Q: What is the target, and where is its site?

A: It is a eukaryotic copper chaperone for cytochrome c oxidase. The modelled site spans a lysine-rich loop, neighbouring helices and the C-terminal tail.

Q: The target sequence is: MGNVSEKVEAASTSTTPNNETPKKLKPCCACPETKKVRDACIIENGEENCKHLIEAHKECMRKAGFNI

The starting antibody Fv is: VH: QVQLVQSGAEVKKPGSSVKVSCKASGYTDTDFEISWVRQAPGQGLEYLGIIDPFLLAVNYNEKFKGRVTITADKSTSTAYMELSSLRSEDTAVYYCARLPDDEIPEEENPMVWGQGTMVTVSS VL: DVVMTQSPLSLPVTLGQPASISCRSSQSVLDSFGDYQVYWFQQRPGQSPRRLIYKVSNRDSGVPDRFSGSGSGTDFTLKISRVEAEDVGVYYCMQNLHLPLTFGQGTKLEIK

In silico complex, binder last:
């Protein structure tokens, strides 16, 4: 069970859960916006020129609970 | 076509560790996510973890309480799964698999299982 | 964790007769693209698993048309319209949306 998202979403209460725990998605799919921006940069400029966007995506992935 | 080729069978004693390799070959310059799944004799399939080889981002099944370590080497297109503190109940066939990516069109999104690696843990 | 519950776990079938396997998820497996991330695998004796059905109802390449999948919500079904001897094995459903990825317990299909 991915508990990192629960801590980040403190407003998600257990009072009347919609019968679901917080969902953890696969790496492909957990941080779509930062992934999209990173991928566009890599295609256009090459990986070496996109380090800040790669790091932003890694940070999103860490907050989603992946070990990086 | 993508192929996943795993290292050979292993016989281990309780308390030791095993490291299974999974080499990807075939089409593409892009990294594929690799999942690890095991199957004890006569039992069902059990997820161990998944790695994104580009980011080295890893998720582990918490059932294993940190006994599983998954790594990858992008230069050799090889993923590794290490299981430590082996017990007799860890005797299983260990598979690596390329699972479907939700964002890739199905015709470019094959699901591939490795041939399996038998790990036998006995005294 | 999303629990995938298969029924039945043992399925003896007469050759030429239909077979039906149920799989229920404990939570939604609907992705943001509107697809249910439910897959069916066949494992023949002594072999690695083989994908039969992806995303509920789509047959994989080389899978005979006697295999079909259906379902929505949390209830999914694999059907074999006419069981053949080569269909002997264990069938698994899997959800591929939420980590940890989870499988049904398996349904052992045998010819009686």
């Amino acid at each position: 069970m991915g508990n990192v998202s629960e801590k980040v979403e403190a407003a998600s209460t257990s009072t009347t859960p919609n019968n679901e725990t917080p969902k953890k998605l696969k790496p492909c799919c957990a941080c779509p916006e930062t992934k999209k921006v990173r991928d566009a940069c890599i295609i256009e400029n090459g990986e070496e020129n996109c380090k800040h966007l790669i790091e932003a995506h890694k940070e999103c992935m860490r907050k989603a609970g992946f070990n990086i | 076509q993508v192929q996943l080729v795993q290292s050979g069978a292993e016989v281990k004693k309780p308390g030791s560790s095993v490291k299974v390799s999974c080499k990807a070959s075939g089409y593409t310059d892009t990294d594929f996510e690799i999942s690890w799944v095991r199957q004890a004799p006569g039992q069902g399939l059990e997820y161990l973890g998944i790695i994104d080889p580009f980011l080295l981002a890893v998720n582990y099944n918490e059932k294993f309480k940190g006994r599983v370590t998954i790594t990858a080497d992008k230069s050799t297109s090889t993923a590794y799964m290490e299981l430590s503190s082996l017990r007799s109940e860890d005797t299983a066939v260990y598979y690596c698999a390329r699972l479907p990516d939700d964002e890739i069109p199905e015709e470019e999104n094959p699901m591939v299982w490795g041939q399996g690696t038998m790990v036998t843990v006995s005294s | 964790d999303v629990v995938m519950t298969q029924s039945p776990l043992s399925l003896p079938v007469t050759l030429g007769q239909p077979a039906s396997i149920s799989c229920r998820s404990s939570q939604s497996v609907l992705d943001s693209f509107g697809d249910y991330q439910v897959y069916w695998f066949q494992q023949r004796p002594g072999q690695s698993p083989r994908r039969l059905i992806y995303k509920v109802s789509n047959r994989d390449s080389g899978v005979p048309d006697r295999f079909s999948g259906s379902g929505s919500g949390t209830d999914f079904t694999l059907k074999i319209s006419r069981v053949e001897a080569e269909d002997v094995g264990v069938y698994y459903c899997m959800q591929n949306l939420h980590l940890p990825l989870t499988f049904g317990q398996g349904t052992k299909l045998e010819i009686k």

How are variants described?

A: H: and L: mark the binder's heavy and light chains, each numbered sequentially; target residues have no prefix. Each trial is compared with the parent, the best design so far. All structures and binding effects are computed predictions, not measurements.

Q: Does H:Asp52Trp with H:Leu55Met weaken binding?

A: Yes, it is predicted to, greatly. In the parent, H:Asp52 rests against Pro27, and H:Leu55 against His57, Lys58 and Met61. The variant has no reliable pose; tryptophan may be too bulky.

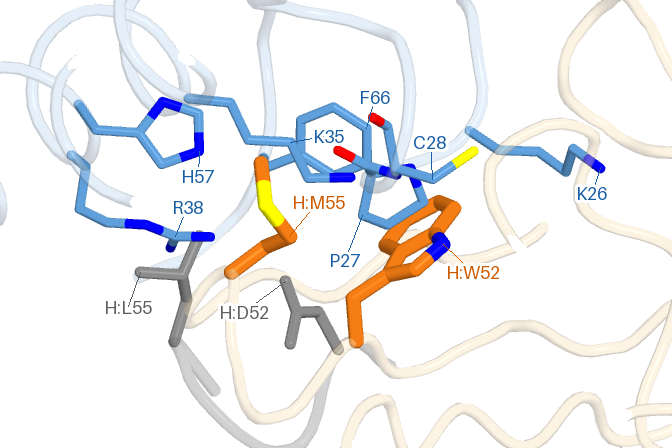
H:Asp52Trp and H:Leu55Met are overlaid on the parent's pose near Pro27 and His57, with old side chains gray, new ones orange and target residues blue. Throughout, dashed lines are the polar contacts of just the one model drawn; a bond that most other predictions lack is treated as absent in the text.

Q: Where does H:Ala57Val with H:Asn59His stand relative to the parent?

A: Far behind in predicted binding. H:Ala57 touches Phe66 and Ile68, and H:Asn59 touches Phe66. Larger replacements may crowd the tail, but their placement is uncertain.

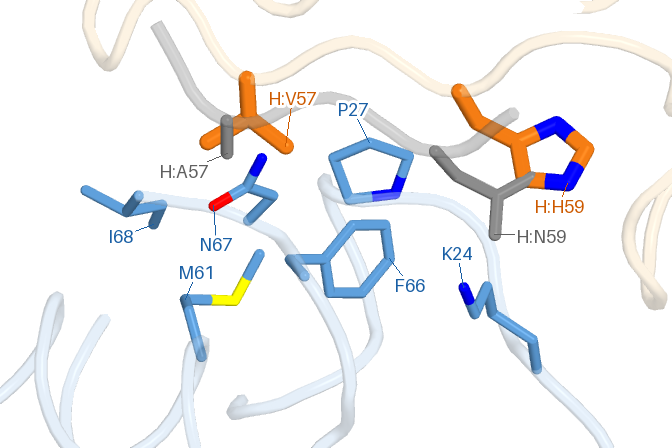
H:Ala57Val and H:Asn59His appear with Phe66 and Ile68.

Q: If the binder carries H:Val58Thr and H:Leu99Gln, does binding get stronger?

A: Yes, predicted binding strengthens, and this becomes the parent. H:Thr58 keeps the backbone pairing with Asn67 and adds hydrogen bonding to it. H:Gln99 hydrogen-bonds to Lys26, where leucine has no stable contact. Either polar group may help, although some contacts disappear, including H:Pro100's bond to Lys26.

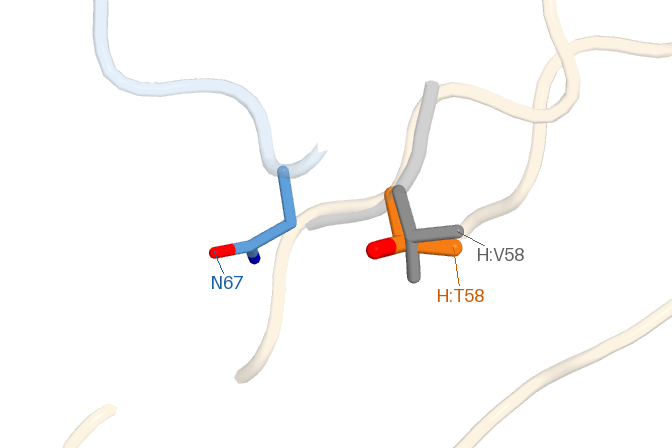
H:Val58Thr appears beside Asn67.

Q: Do H:Ile50Tyr and H:Ala57Gln make the binder stickier?

A: No, far less sticky in the prediction, with no dependable pose. H:Ile50 lies against Lys26 and Pro27, and H:Ala57 against Ile68. Both replacements are larger and more polar, perhaps unsuited to such close packing.

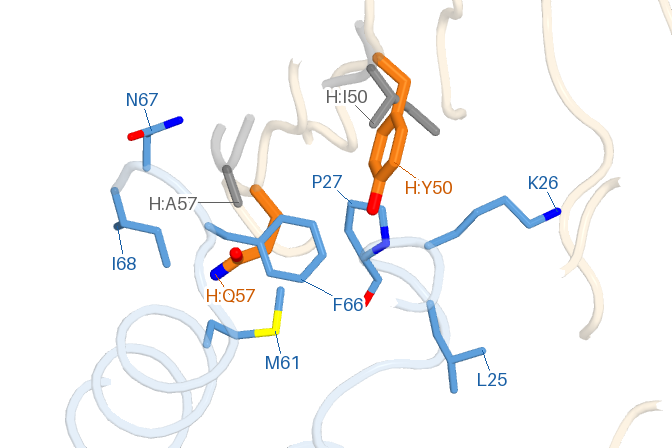
H:Ile50Tyr and H:Ala57Gln are overlaid on the parent's pose near Pro27 and Ile68.

Q: Does H:Thr58Asn with L:Asn96Asp weaken binding?

A: Yes, predicted binding falls sharply. H:Asn58 adds hydrogen bonding to Asn67, and L:Asp96 trades a backbone hydrogen bond to Lys26 for salt bridges with Lys24 and Lys26. However, the pose shifts, and light-chain packing on Lys23 and Leu25 is lost, which may outweigh the attractive charges.

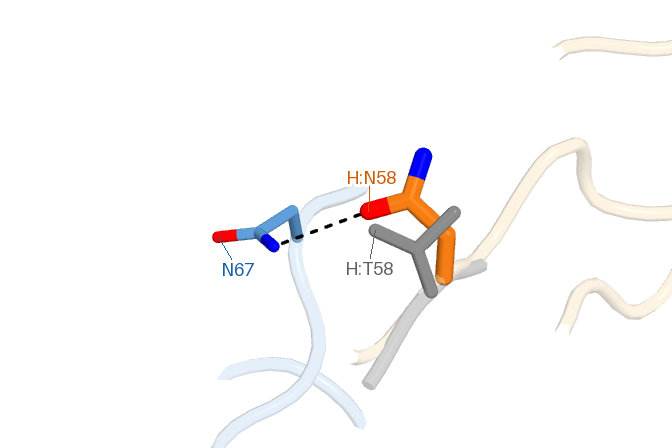
H:Thr58Asn is shown with Asn67.

Q: Where does H:Glu33Asp with L:His98Tyr stand?

A: Ahead in predicted binding, so both are carried forward. H:Asp33 stops packing against Cys28 but still bonds to its backbone. L:Tyr98 keeps the Lys23 contact and also reaches Leu25. The larger ring plausibly covers more nonpolar surface, though either mutation could be responsible.

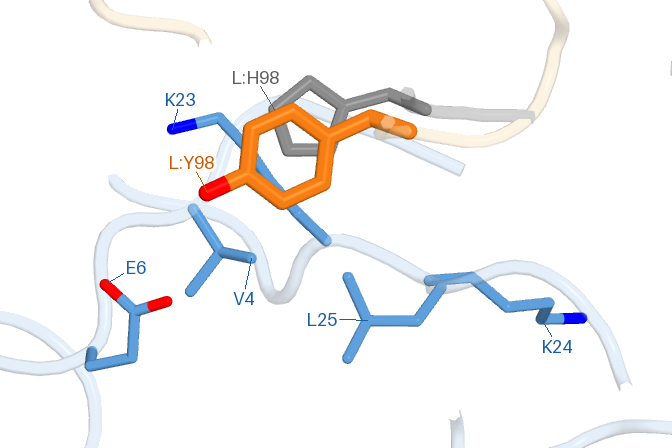
L:His98Tyr appears with Lys23 and Leu25.

Q: With H:Leu56His and H:Pro100Lys, does binding get stronger?

A: No, it is expected to weaken instead. Either residue at H:56 only grazes Asn67 and Ile68, while H:Lys100 loses proline's backbone bond to Lys26. Proline may hold the loop in shape, and lysine may be unwelcome near a positive patch.

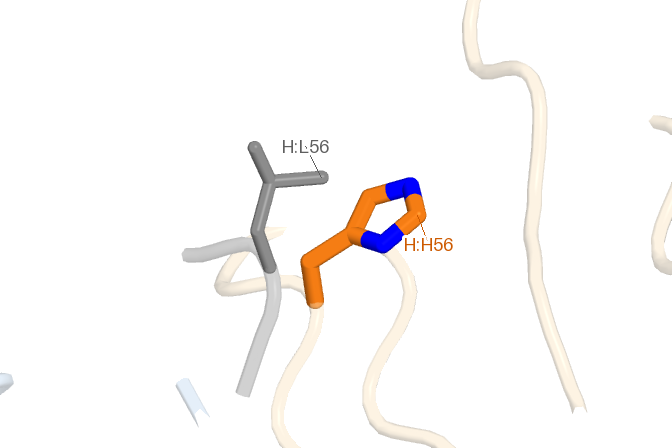
H:Leu56His is shown with no target residue close enough to draw.

Q: Do H:Thr58Ser and L:Leu97Ile make the binder stickier?

A: No, less sticky, as modelled. H:Ser58 retains only part of threonine's hydrogen bonding to Asn67. L:Ile97 still touches Leu25 and gains a backbone bond with Lys26, but heavy-chain contacts with Lys26, Pro27 and Cys28 drop away, possibly costing more.

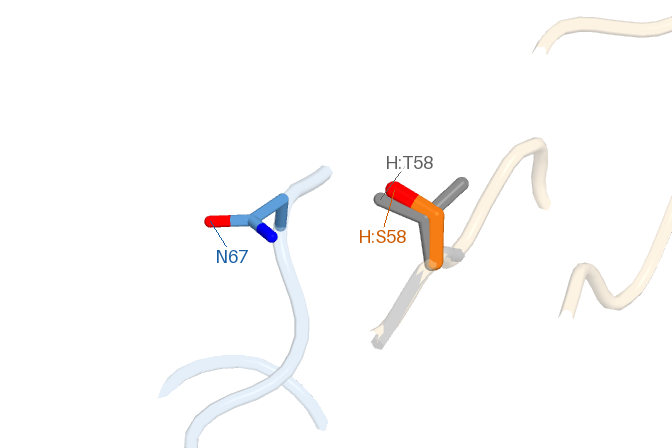
H:Thr58Ser appears beside Asn67.

Q: Does H:Phe54Asn with H:Leu56Ile weaken binding?

A: Yes, by a large predicted margin. H:Phe54 lies against Arg38 and Glu47, whereas asparagine makes no lasting contact. H:56 stays peripheral, so losing the broad aromatic face is the likelier cause.

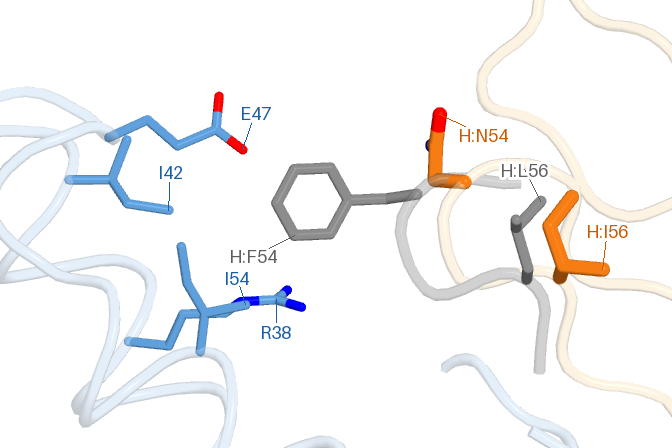
H:Phe54Asn and H:Leu56Ile appear with Arg38, Ile42, Glu47 and Ile54.

Q: Where does H:Asp52Glu with H:Leu55Phe stand?

A: Ahead in predicted binding, making it the new parent. H:Glu52 still touches Pro27. H:Phe55 keeps His57 and Lys58 and exchanges Met61 for Ile54 and Ile68, while H:Phe54 also reaches Ile54. This hydrophobic packing may outweigh the hydrogen bonds lost from H:Asp33 and H:Pro100, though neither mutation is tested alone.

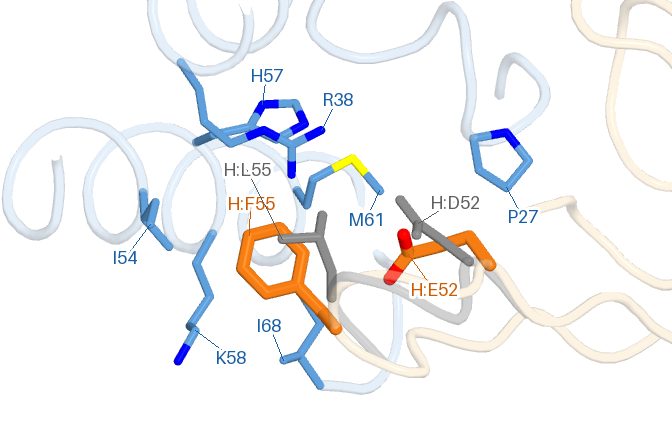
H:Asp52Glu and H:Leu55Phe appear with Pro27, Ile54 and Ile68.

Q: If the binder carries H:Phe55Leu and L:Phe33Lys, does binding get stronger?

A: No, predicted binding weakens. Leucine keeps only Lys58 of the ring's partners, and H:Asp102 loses its salt bridge to Lys26. Neither residue at L:33 makes steady contact, though an indirect effect remains possible.

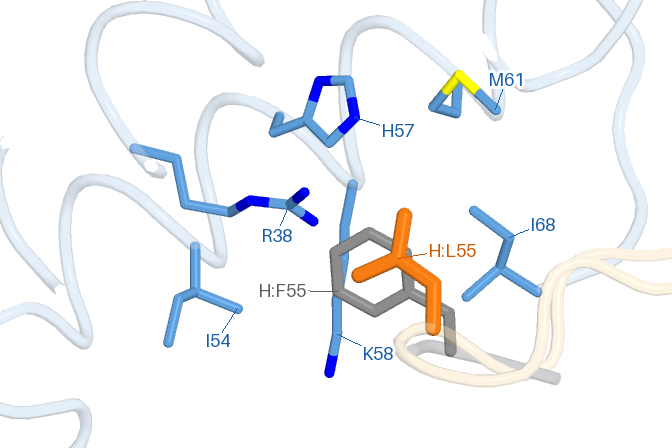
H:Phe55Leu is shown with Ile54, His57, Lys58 and Ile68.

Q: Do L:Tyr98Asp and L:Leu99Phe make the binder stickier?

A: No, much less sticky, by prediction. L:Asp98 gives up tyrosine's packing on Lys23 and Leu25. L:Phe99 still touches Lys24 but loses the backbone pairing with it, along with contacts to Leu25, Lys26 and Phe66. Aspartate may offer too little surface, and phenylalanine the wrong shape.

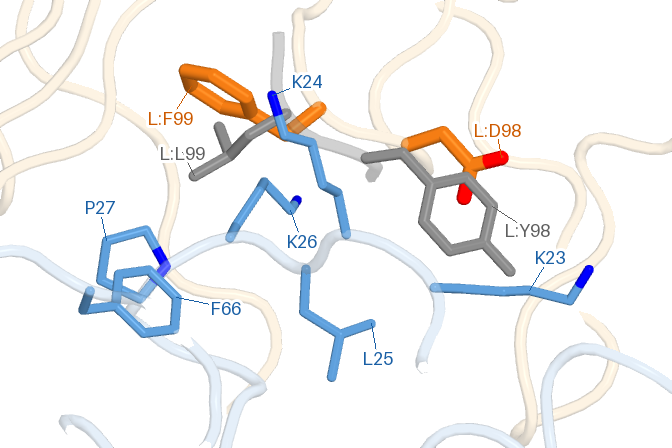
L:Tyr98Asp and L:Leu99Phe appear with Lys23, Lys24, Leu25 and Phe66.

Q: Does H:Asp33Leu with H:Phe55Gly weaken binding?

A: Yes, severely in the prediction, leaving no trustworthy pose. H:Asp33 only brushes Pro27 and Cys28, whereas H:Phe55 spans a helix and the tail. Removing that ring is a plausible cause, but leucine may contribute.

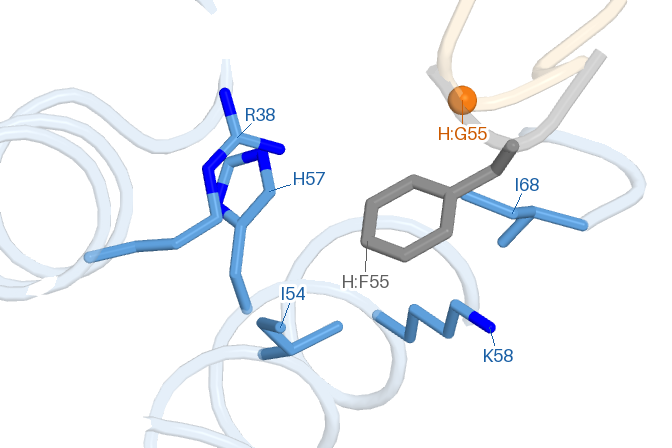
H:Phe55Gly is shown with Ile54, His57 and Ile68.

Q: Where does H:Glu52Val with H:Thr58Leu stand?

A: Far behind in predicted binding. In the parent, H:Glu52 meets Pro27 and H:Thr58 bonds to Asn67. Leucine lacks threonine's hydroxyl and valine lacks glutamate's reach, but without a reliable pose the cause stays open.

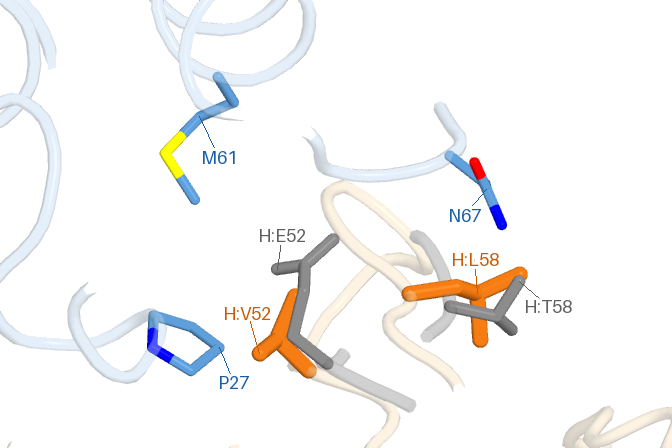
H:Glu52Val and H:Thr58Leu appear with Pro27 and Asn67.

Q: With H:Phe55Glu and H:Asp102Leu, does binding get stronger?

A: No, it is predicted to weaken. H:Glu55 gains a salt bridge with Arg38 but leaves Ile54, His57 and Ile68. H:Leu102 swaps the Lys26 salt bridge for packing against Cys28 and Cys29. The new contacts apparently fail to repay those lost.

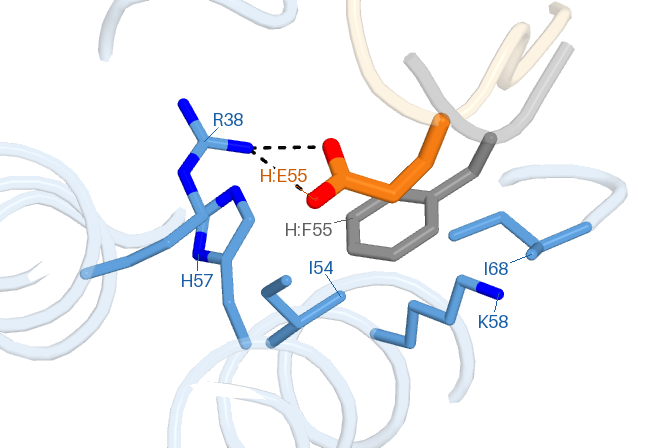
H:Phe55Glu is shown with Arg38 and Lys58.

Q: Which design ranks best overall?

A: The one carrying H:Glu33Asp, H:Asp52Glu, H:Leu55Phe, H:Val58Thr, H:Leu99Gln and L:His98Tyr. Its predicted binding is far better than the start's, and its interface is confidently modelled.

Its sequence is: VH: QVQLVQSGAEVKKPGSSVKVSCKASGYTDTDFDISWVRQAPGQGLEYLGIIEPFFLATNYNEKFKGRVTITADKSTSTAYMELSSLRSEDTAVYYCARQPDDEIPEEENPMVWGQGTMVTVSS VL: DVVMTQSPLSLPVTLGQPASISCRSSQSVLDSFGDYQVYWFQQRPGQSPRRLIYKVSNRDSGVPDRFSGSGSGTDFTLKISRVEAEDVGVYYCMQNLYLPLTFGQGTKLEIK

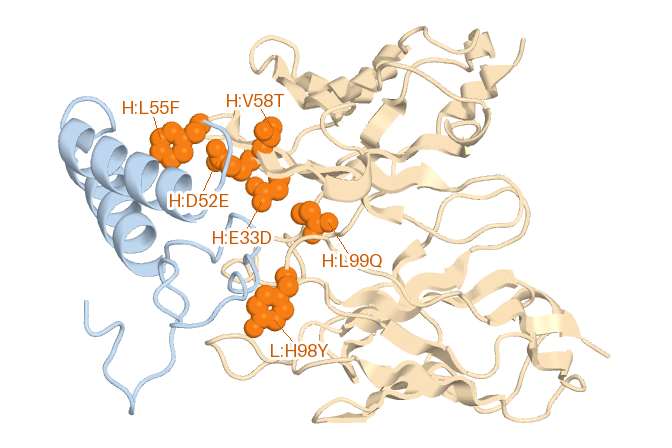
The final complex shows the target in pale blue, the binder in pale orange and side chains that differ from the start as orange spheres.

Q: What does this target want from a binder?

A: The predictions favor aromatic rings at H:54 and H:55 against the helices, and threonine at H:58 bonding to Asn67. Along the lysine-rich loop, they favor tyrosine at L:98, leucines at L:97 and L:99, and neutral asparagine at L:96. H:Ile50 and H:Glu52 cover Pro27, while acidic H:Asp102 and H:Glu103 pair with Lys26 and Lys35.

They disfavor bulky aromatics at H:50 and H:52, enlarging H:Ala57, replacing H:Pro100, and giving up packing for new salt bridges. Because the mutations come in pairs, each single-position preference is an inference.